# Substitutions in a minibinder against a Clostridium NUDIX hydrolase

The target was a NUDIX hydrolase from Clostridium.

Target sequence: MELWDAYNEKEIKVGIDLIRGEKIDEGLFHAVVVIIVCHEDGTYLLMQRDWNKSKFPGLWEAGASGCVLKSESFLEAAKRELLEETGIVSEEPKLIYSIINAEVNAFFKVFLCTCNIDKNNIVLPKGETIDFRWVSSKELINFIDSEYFINPSPKELKQYVMSNQ

Starting binder sequence: VIDLDDVRQSIIRFSYLVRKFGHRDPEAQRLARKLAREVKDHPDFQGVVNNAEWVLSPDAVEQW

Here is the predicted structure of the unmutated complex.
């Protein structure tokens, strides 16, 4: 049973526990972190989700993502998910934008991790990720609308990448 | 014998339809039934089976 803190639409905790997979009352939200990874050479990391994942198996995402756990800060969740899904350690990924989506009772905190790691040093933890690729901003922009790609806010991601070419 | 290429394409299409049209989309429902049947015992697709069965349930909710 995975627990989340509940937030109101202003991202303030409301002292209620949410349970993953259960209906969330209108006006309550859980938080999701998304970590976009960009290398200092201007390429973006794509990770392929393991086919054994319960959500979006086999799809590609830009970097890492996951739900914020009960009693976890957004920054803690971003660092944890990034490490768990890619092996990348980042001390301070930077929040770049936020999205709220009432249809899924969630808000999304999108972080940027800029790195200069050896691009072959991506970890593919069993059960989390099965492949990776580094792609140019142009390649990413063209891939965002593909049915093989998953992101909670593809329009905003595309806008961000286009503005930072 | 399971055609893994067909299964993987069905998974991708299923995921897309749920995202774009929601759980109740008739083709998403059809693909959920197909996947739950075809790979229910396959060790590499347990997450897919669980999600397909959840989507088919009357209590399914949209959740990220």
């Amino acid at each position: 049973m995975e627990l989340w803190d509940a937030y109101n639409e202003k991202e303030i905790k409301v002292g209620i526990d949410l349970i993953r997979g259960e209906k969330i009352d209108e006006g309550l939200f859980h938080a999701v972190v998304v970590i976009i990874v960009c290398h200092e050479d201007g390429t973006y990391l794509l990770m392929q989700r393991d086919w054994n994942k319960s959500k979006f198996p086999g799809l590609w995402e830009a970097g890492a993502s996951g739900c914020v756990l009960k009693s976890e800060s957004f920054l803690e969740a971003a660092k944890r998910e990034l490490l768990e899904e890619t092996g990348i350690v980042s001390e301070e990924p930077k929040l770049i934008y936020s999205i709220i989506n009432a249809e899924v009772n969630a808000f999304f905190k999108v972080f940027l991790c800029t790195c200069n790691i050896d691009k072959n040093n991506i970890v593919l933890p069993k059960g989390e990720t099965i492949d990776f690729r580094w792609v140019s901003s142009k390649e990413l922009i063209n891939f965002i609308d593909s049915e093989y790609f998953i992101n909670p806010s593809p329009k905003e991601l595309k806008q961000y990448v286009m503005s930072n070419q | 014998v399971i055609d893994l290429d067909d299964v993987r394409q069905s998974i991708i299409r299923f995921s897309y339809l749920v995202r774009k049209f929601g759980h109740r989309d008739p083709e998403a429902q059809r693909l959920a039934r197909k996947l739950a049947r075809e790979v229910k015992d396959h060790p590499d697709f347990q997450g897919v089976v669980n999600n397909a069965e959840w989507v088919l349930s009357p209590d399914a909710v949209e959740q990220w």

All structures and effects described here were predicted by computation and judged at the binding interface; none was measured.

## Trial 1: I12R+V61I

Binder I12, in helix 1, lay against target W51, L59, E147 and Y148, while binder loop residue V61 touched target K23. With I12R+V61I, the design scored below the starting sequence, which remained the incumbent. Arginine kept only target L59 and Y148, and the new isoleucine added target E22. A charge probably suited the largely hydrophobic patch around position 12 poorly, though the two substitutions were not separated.

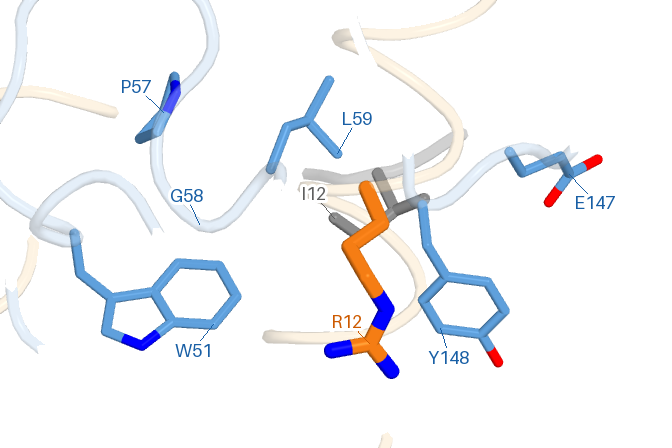
I12R, with the old side chain gray, the new one orange and target residues, including W51, L59, E147 and Y148, blue. Only one of the repeated predictions is pictured each time, with dashes for its possible hydrogen bonds; some don't hold up in repeat predictions, and the text doesn't count them.

## Trial 2: I12N+D44S

Asparagine replaced the same isoleucine, and serine replaced binder D44, a loop residue that grazed target W51 and N52. Predicted affinity fell sharply. The binder could not be placed reliably, so no new contacts could be read. A small polar group in place of hydrocarbon at position 12 was a plausible cause, but D44S may have contributed.

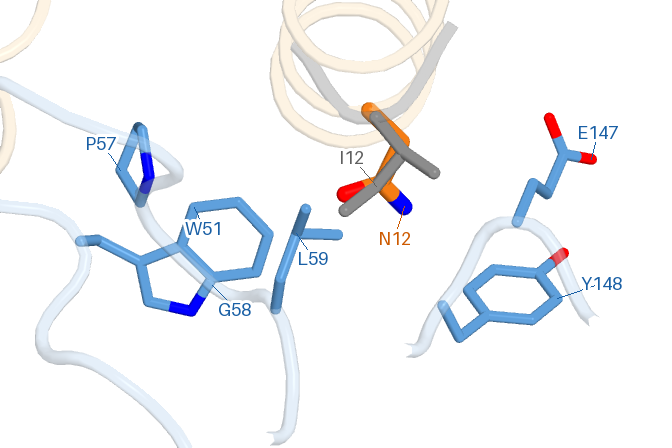
I12N amid target W51, L59, E147 and Y148.

## Trial 3: Y16A

Y16A removed a helix 1 ring that rested on target E147. The variant scored level with the incumbent and was not kept. Alanine made no lasting contact, suggesting that the ring contributed little in this design.

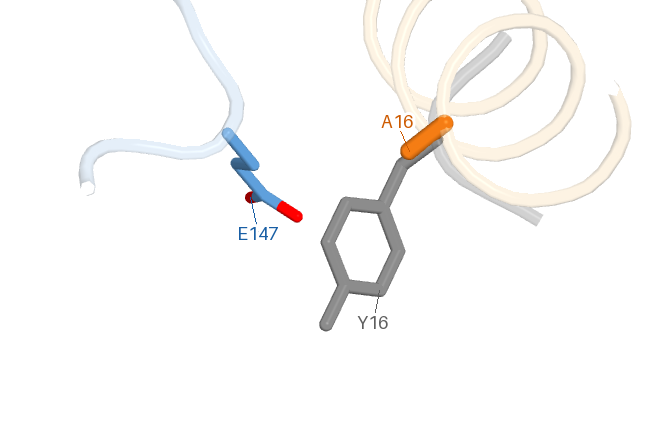
Y16A beside target E147.

## Trial 4: D44Q+Q63H

This pair altered the binder's peripheral D44 and its loop residue Q63, which leaned on target W4, hydrogen-bonded to the backbone of target G21 and E22, and bonded through its own backbone to target K55. The design underperformed in silico. Glutamine at 44 stayed peripheral, while histidine merely brushed target K55 and V104. The lost bonds at 63 were the likelier cause, since a rigid ring may not reproduce glutamine's reach.

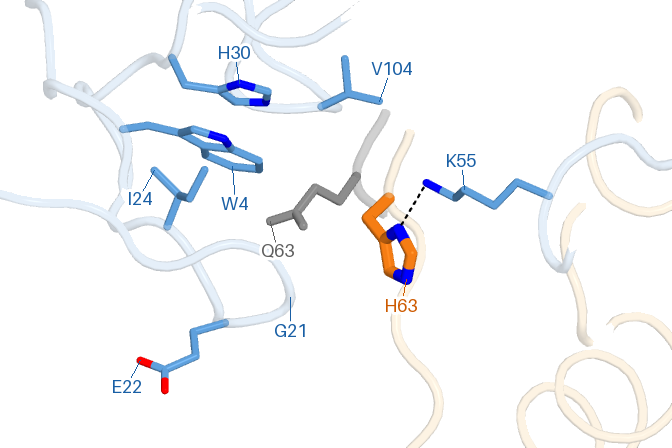
Q63H with target W4, G21, E22, K55 and V104.

## Trial 5: I12L

I12L moved a single branch of the side chain lying on target W51, L59, E147 and Y148. The variant was predicted to bind far more weakly than the incumbent. Leucine exchanged target E147 for G58, and binder S15 picked up target F56 and L59. Those contacts hardly explained so large a loss; I would infer that the site depended on isoleucine's particular shape as well as its hydrophobicity.

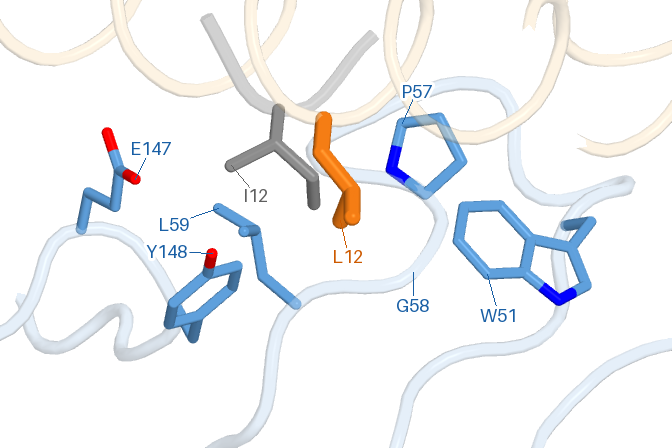
I12L among target W51, G58, L59, E147 and Y148.

## Trial 6: N51L+W64F

Binder N51, in helix 3, only skimmed target S54, whereas the binder's terminal W64 nestled among target V32, F56, F108, I150, N151 and P152. Together, N51L and W64F were expected to reduce affinity. Leucine remained marginal, phenylalanine lay against target V104 alone, and binder Q63 lost target W4, G21 and E22. The smaller ring probably failed to anchor the tail, although it was not tested alone.

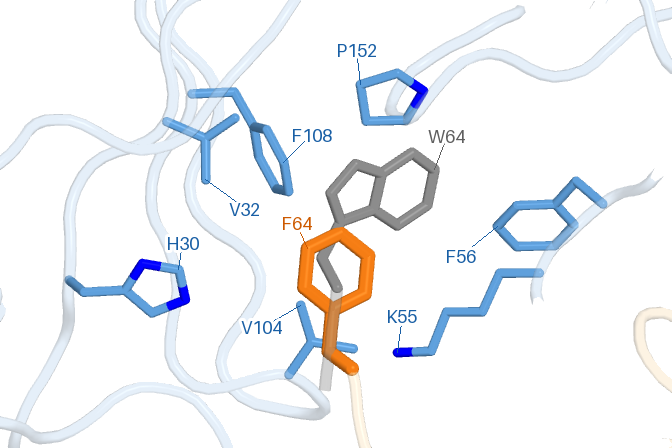
W64F with target V32, F56, V104, F108 and P152.

## Trial 7: R13K

Lysine replaced binder R13, which formed a salt bridge from helix 1 to target E147. Predicted affinity was essentially unchanged, and arginine stayed. Lysine found no stable partner, so the bridge appeared to be worth little, as is common where water competes for charged groups.

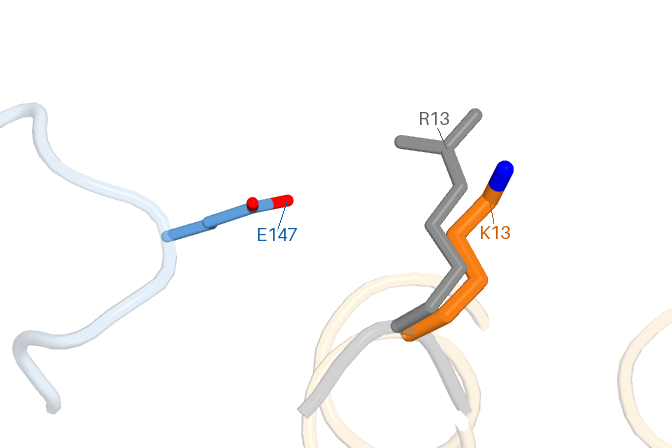
R13K next to target E147.

## Trial 8: W54T

Binder W54, in helix 3, made glancing contact with target G21 and was changed to threonine. The design scored about even with the incumbent and was set aside. Threonine had no persistent contact, while binder Q63 settled against target G21. This tryptophan apparently carried little of the interface.

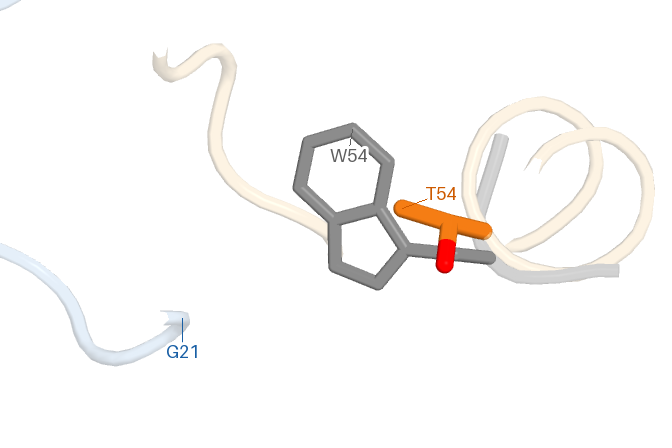
W54T near target G21.

## Trial 9: I12M+Q63S

Methionine replaced binder I12 on the patch around target W51, and serine replaced binder Q63, the link to target W4, G21, E22 and K55. Predicted affinity fell. Methionine touched the same residues as leucine had, and serine bonded only to target K55. Either an altered fit at 12 or the shorter reach at 63 could have been responsible.

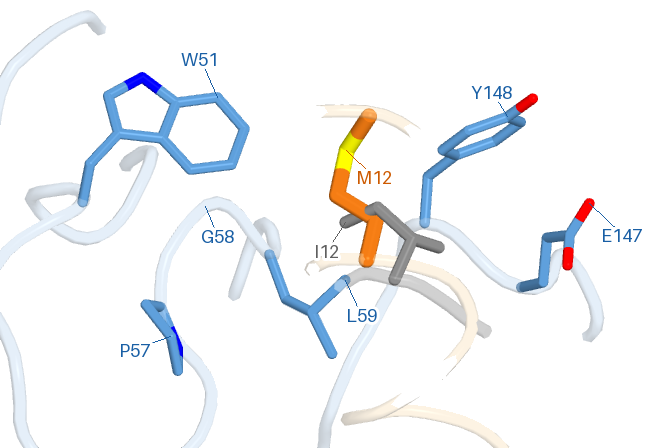
I12M amid target W51, G58, L59, E147 and Y148.

## Trial 10: D44E

D44E lengthened the binder's acidic loop residue at the fringe of target W51 and N52. It performed much like the incumbent in silico and was not adopted. Glutamate remained just as loosely engaged, so its extra length seemed to offer nothing.

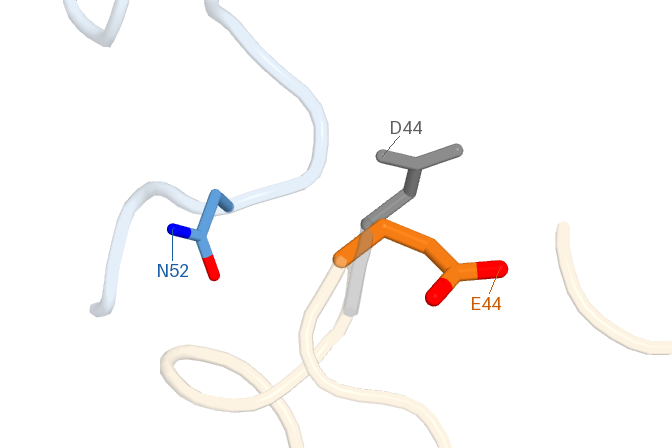
D44E beside target N52.

## Trial 11: E62D

E62D shortened a binder loop residue that scarcely reached target E103 and V104. The variant outperformed the starting design in silico and became the incumbent. Aspartate was equally marginal, although binder W54 now rested on target G21. The contacts gave no clear explanation; perhaps the shorter side chain favored a useful tail conformation.

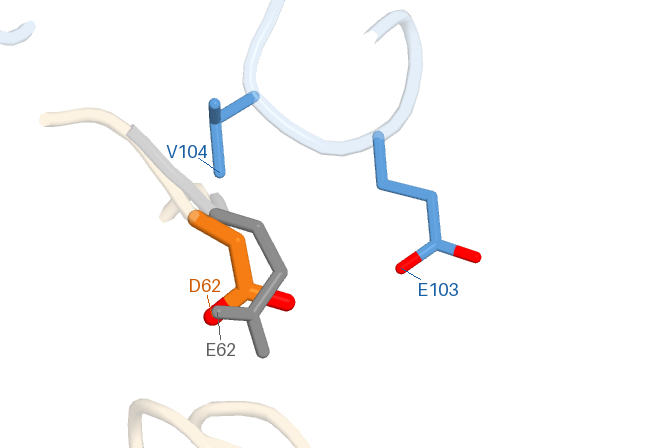
E62D with target E103 and V104.

## Trial 12: D62F

The newly installed D62, still at the edge of target E103 and V104, was changed to phenylalanine. This design scored below the incumbent. The ring engaged target F56 and V104, but binder N51 lost the hold it had on target S54 in the incumbent, and binder W54 left target G21. Accommodating the ring may have displaced helix 3, costing more than the new packing returned.

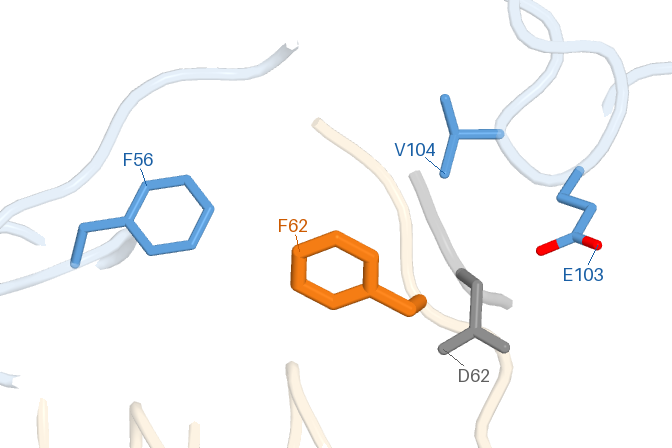
D62F with target F56, E103 and V104.

## Trial 13: F14Y+R19Y

Two helix 1 residues became tyrosine: F14, which had no regular target contact, and R19, which lay on target I150. Predicted affinity rose greatly, and both substitutions joined E62D in the incumbent. Binder Y19 spanned target F56 and I150 and hydrogen-bonded to the backbone of target N151, while binder Y14 stayed unengaged.

Nearby, binder S15 gained target F56 and a bond to the backbone of target P57. Binder I12 traded target L59 and E147 for G58, and binder Q9 lost its bond to target Y148. A ring suited to the nonpolar surface made Y19 the likelier contributor, but neither substitution was tried alone.

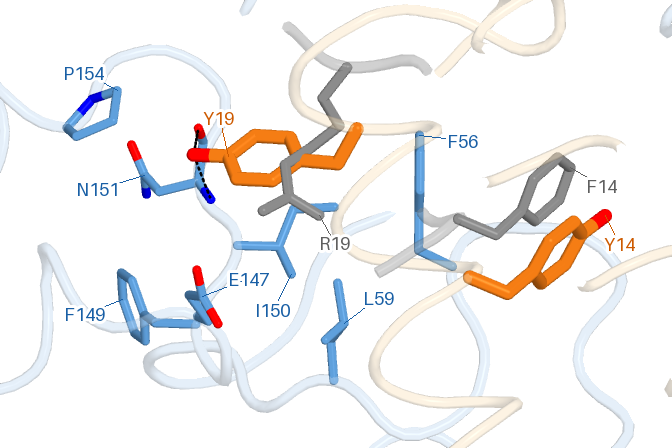
R19Y and F14Y, with target residues including F56, I150 and N151.

## Trial 14: D59L

Leucine replaced binder D59, a loop residue in slight contact with target G21. Predicted affinity held steady, so aspartate was retained. Leucine engaged the target no further, and presumably had little surface to bury against.

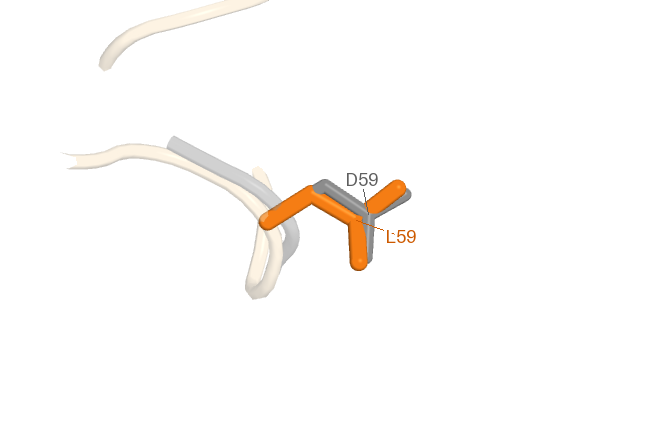
D59L, with no target residue near enough to be drawn.

## Trial 15: Y19F+N51G

Binder Y19, bonded to the backbone of target N151, lost its hydroxyl. Binder N51, which now bonded to the backbone of target K53 and S54, lost its side chain. The pair was predicted to bind more weakly. Phenylalanine touched target F56, I150 and N151 without the hydrogen bond, and glycine only grazed target S54. The missing bonds at either site could have mattered, as could glycine's tendency to loosen a helix.

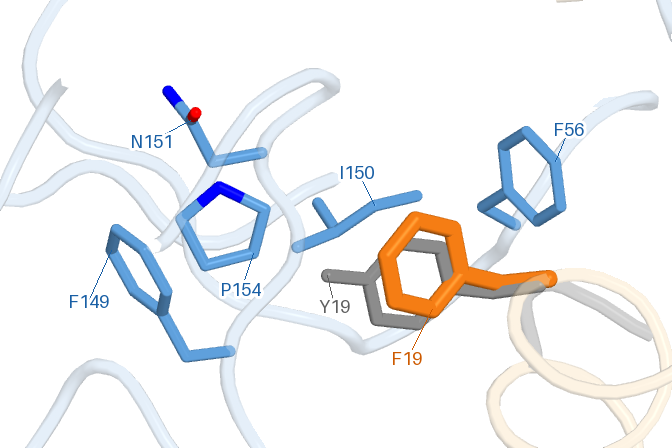
Y19F beside target F56, I150 and N151.

## Trial 16: V48H

Histidine replaced binder V48, whose backbone in helix 3 hydrogen-bonded to target N52. The variant underperformed the incumbent in silico. Histidine bonded to the backbone of target W51 and touched target P57, but the original bond disappeared, as did those from binder N51 to target K53 and S54. The bulkier side chain probably nudged the helix out of register with this target loop.

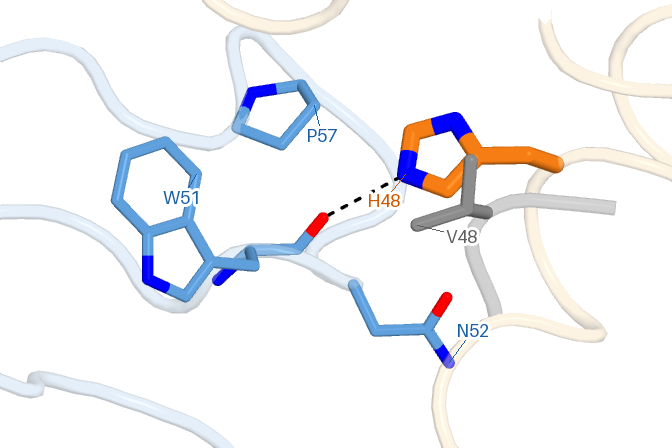
V48H with target W51, N52 and P57.

## Trial 17: S15N

S15N enlarged a helix 1 residue tucked against target F56, P57 and L59 and bonded to the P57 backbone. The design scored far below the incumbent. Asparagine bonded to the backbone of target F56 instead, while binder Y19 lost its packing on that residue and binder I12 lost target G58. The space seemed too tight for an amide, whose bulk may have disturbed both neighbors.

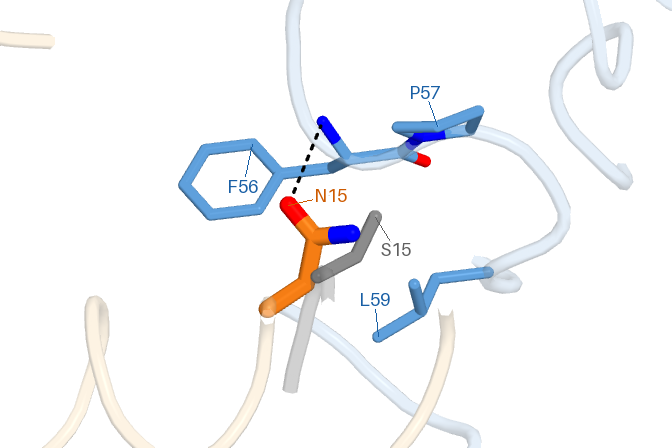
S15N among target F56, P57 and L59.

## Trial 18: Y16I

Binder Y16, still resting on target E147, was changed to isoleucine. This was expected to reduce affinity substantially. Isoleucine contacted target L59 instead, binder R13 lost its salt bridge, and binder S15 lost its bond to target P57. Since alanine had been tolerated, albeit in an earlier design, the likelier problem was a β-branched side chain shifting helix 1, rather than the missing ring.

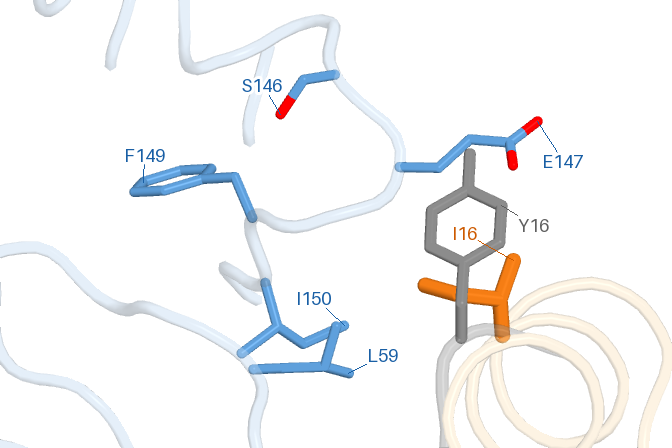
Y16I with target L59, S146, E147, F149 and I150.

## Trial 19: Y16H

Histidine replaced the same tyrosine opposite target E147. The variant scored on a par with the incumbent, which stayed in place. Histidine preserved that contact, although binder N51 lost its bond to target S54. A flat ring apparently fitted here without unsettling helix 1.

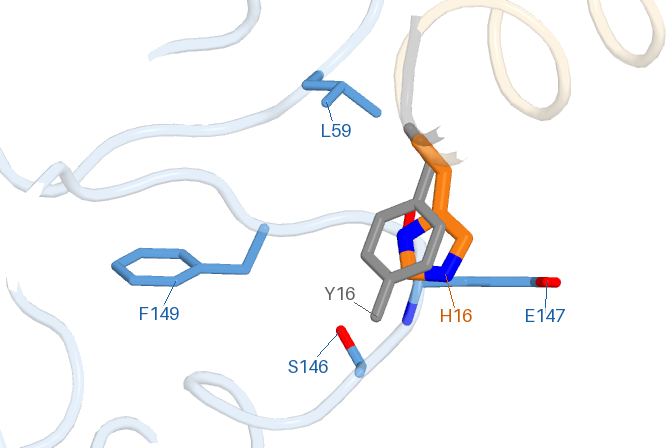
Y16H with target L59, S146, E147 and F149.

## The final design: F14Y+R19Y+E62D

The best design carried F14Y+R19Y+E62D. It was predicted to bind far more tightly than the start, with a confidently modelled interface.

Final binder sequence: VIDLDDVRQSIIRYSYLVYKFGHRDPEAQRLARKLAREVKDHPDFQGVVNNAEWVLSPDAVDQW

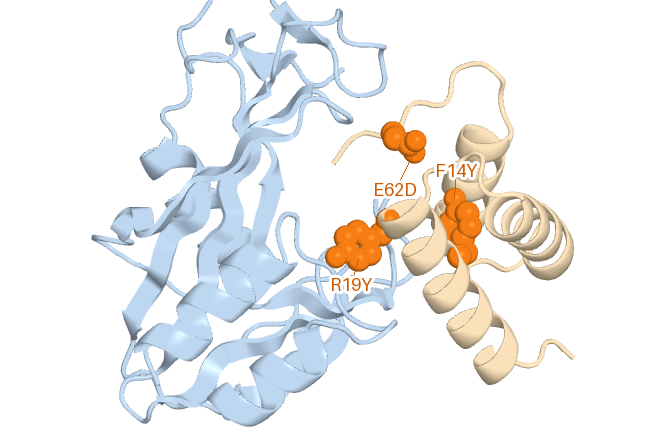
The whole final complex, with the target pale blue, the binder pale orange and the side chains that differ from the start as orange spheres.

## What this target wanted from a binder

The predictions favored a closely fitted helix 1: isoleucine at 12 against target W51 and Y148, a small serine at 15 against target F56, P57 and L59, and tyrosine at 19 reaching target F56, I150 and the N151 backbone. In helix 3, they favored a compact valine at 48 and probably asparagine at 51, preserving hydrogen bonds to the target loop from N52 to S54. In the tail, they preferred aspartate at 62, glutamine at 63 for the backbone of target G21 and E22, and tryptophan at 64 for the hydrophobic site around target F56 and F108. The evidence for binder positions 19, 51, 63 and 64 came only from paired substitutions.

Binder positions 13, 44, 54 and 59 each tolerated a single substitution without benefit, and 16 accepted alanine or histidine. The predictions argued against replacing binder I12, even with leucine, against added bulk at 15, 48 or 62, and against isoleucine at 16. Several of those substitutions made new contacts while displacing existing ones, and predicted affinity fell.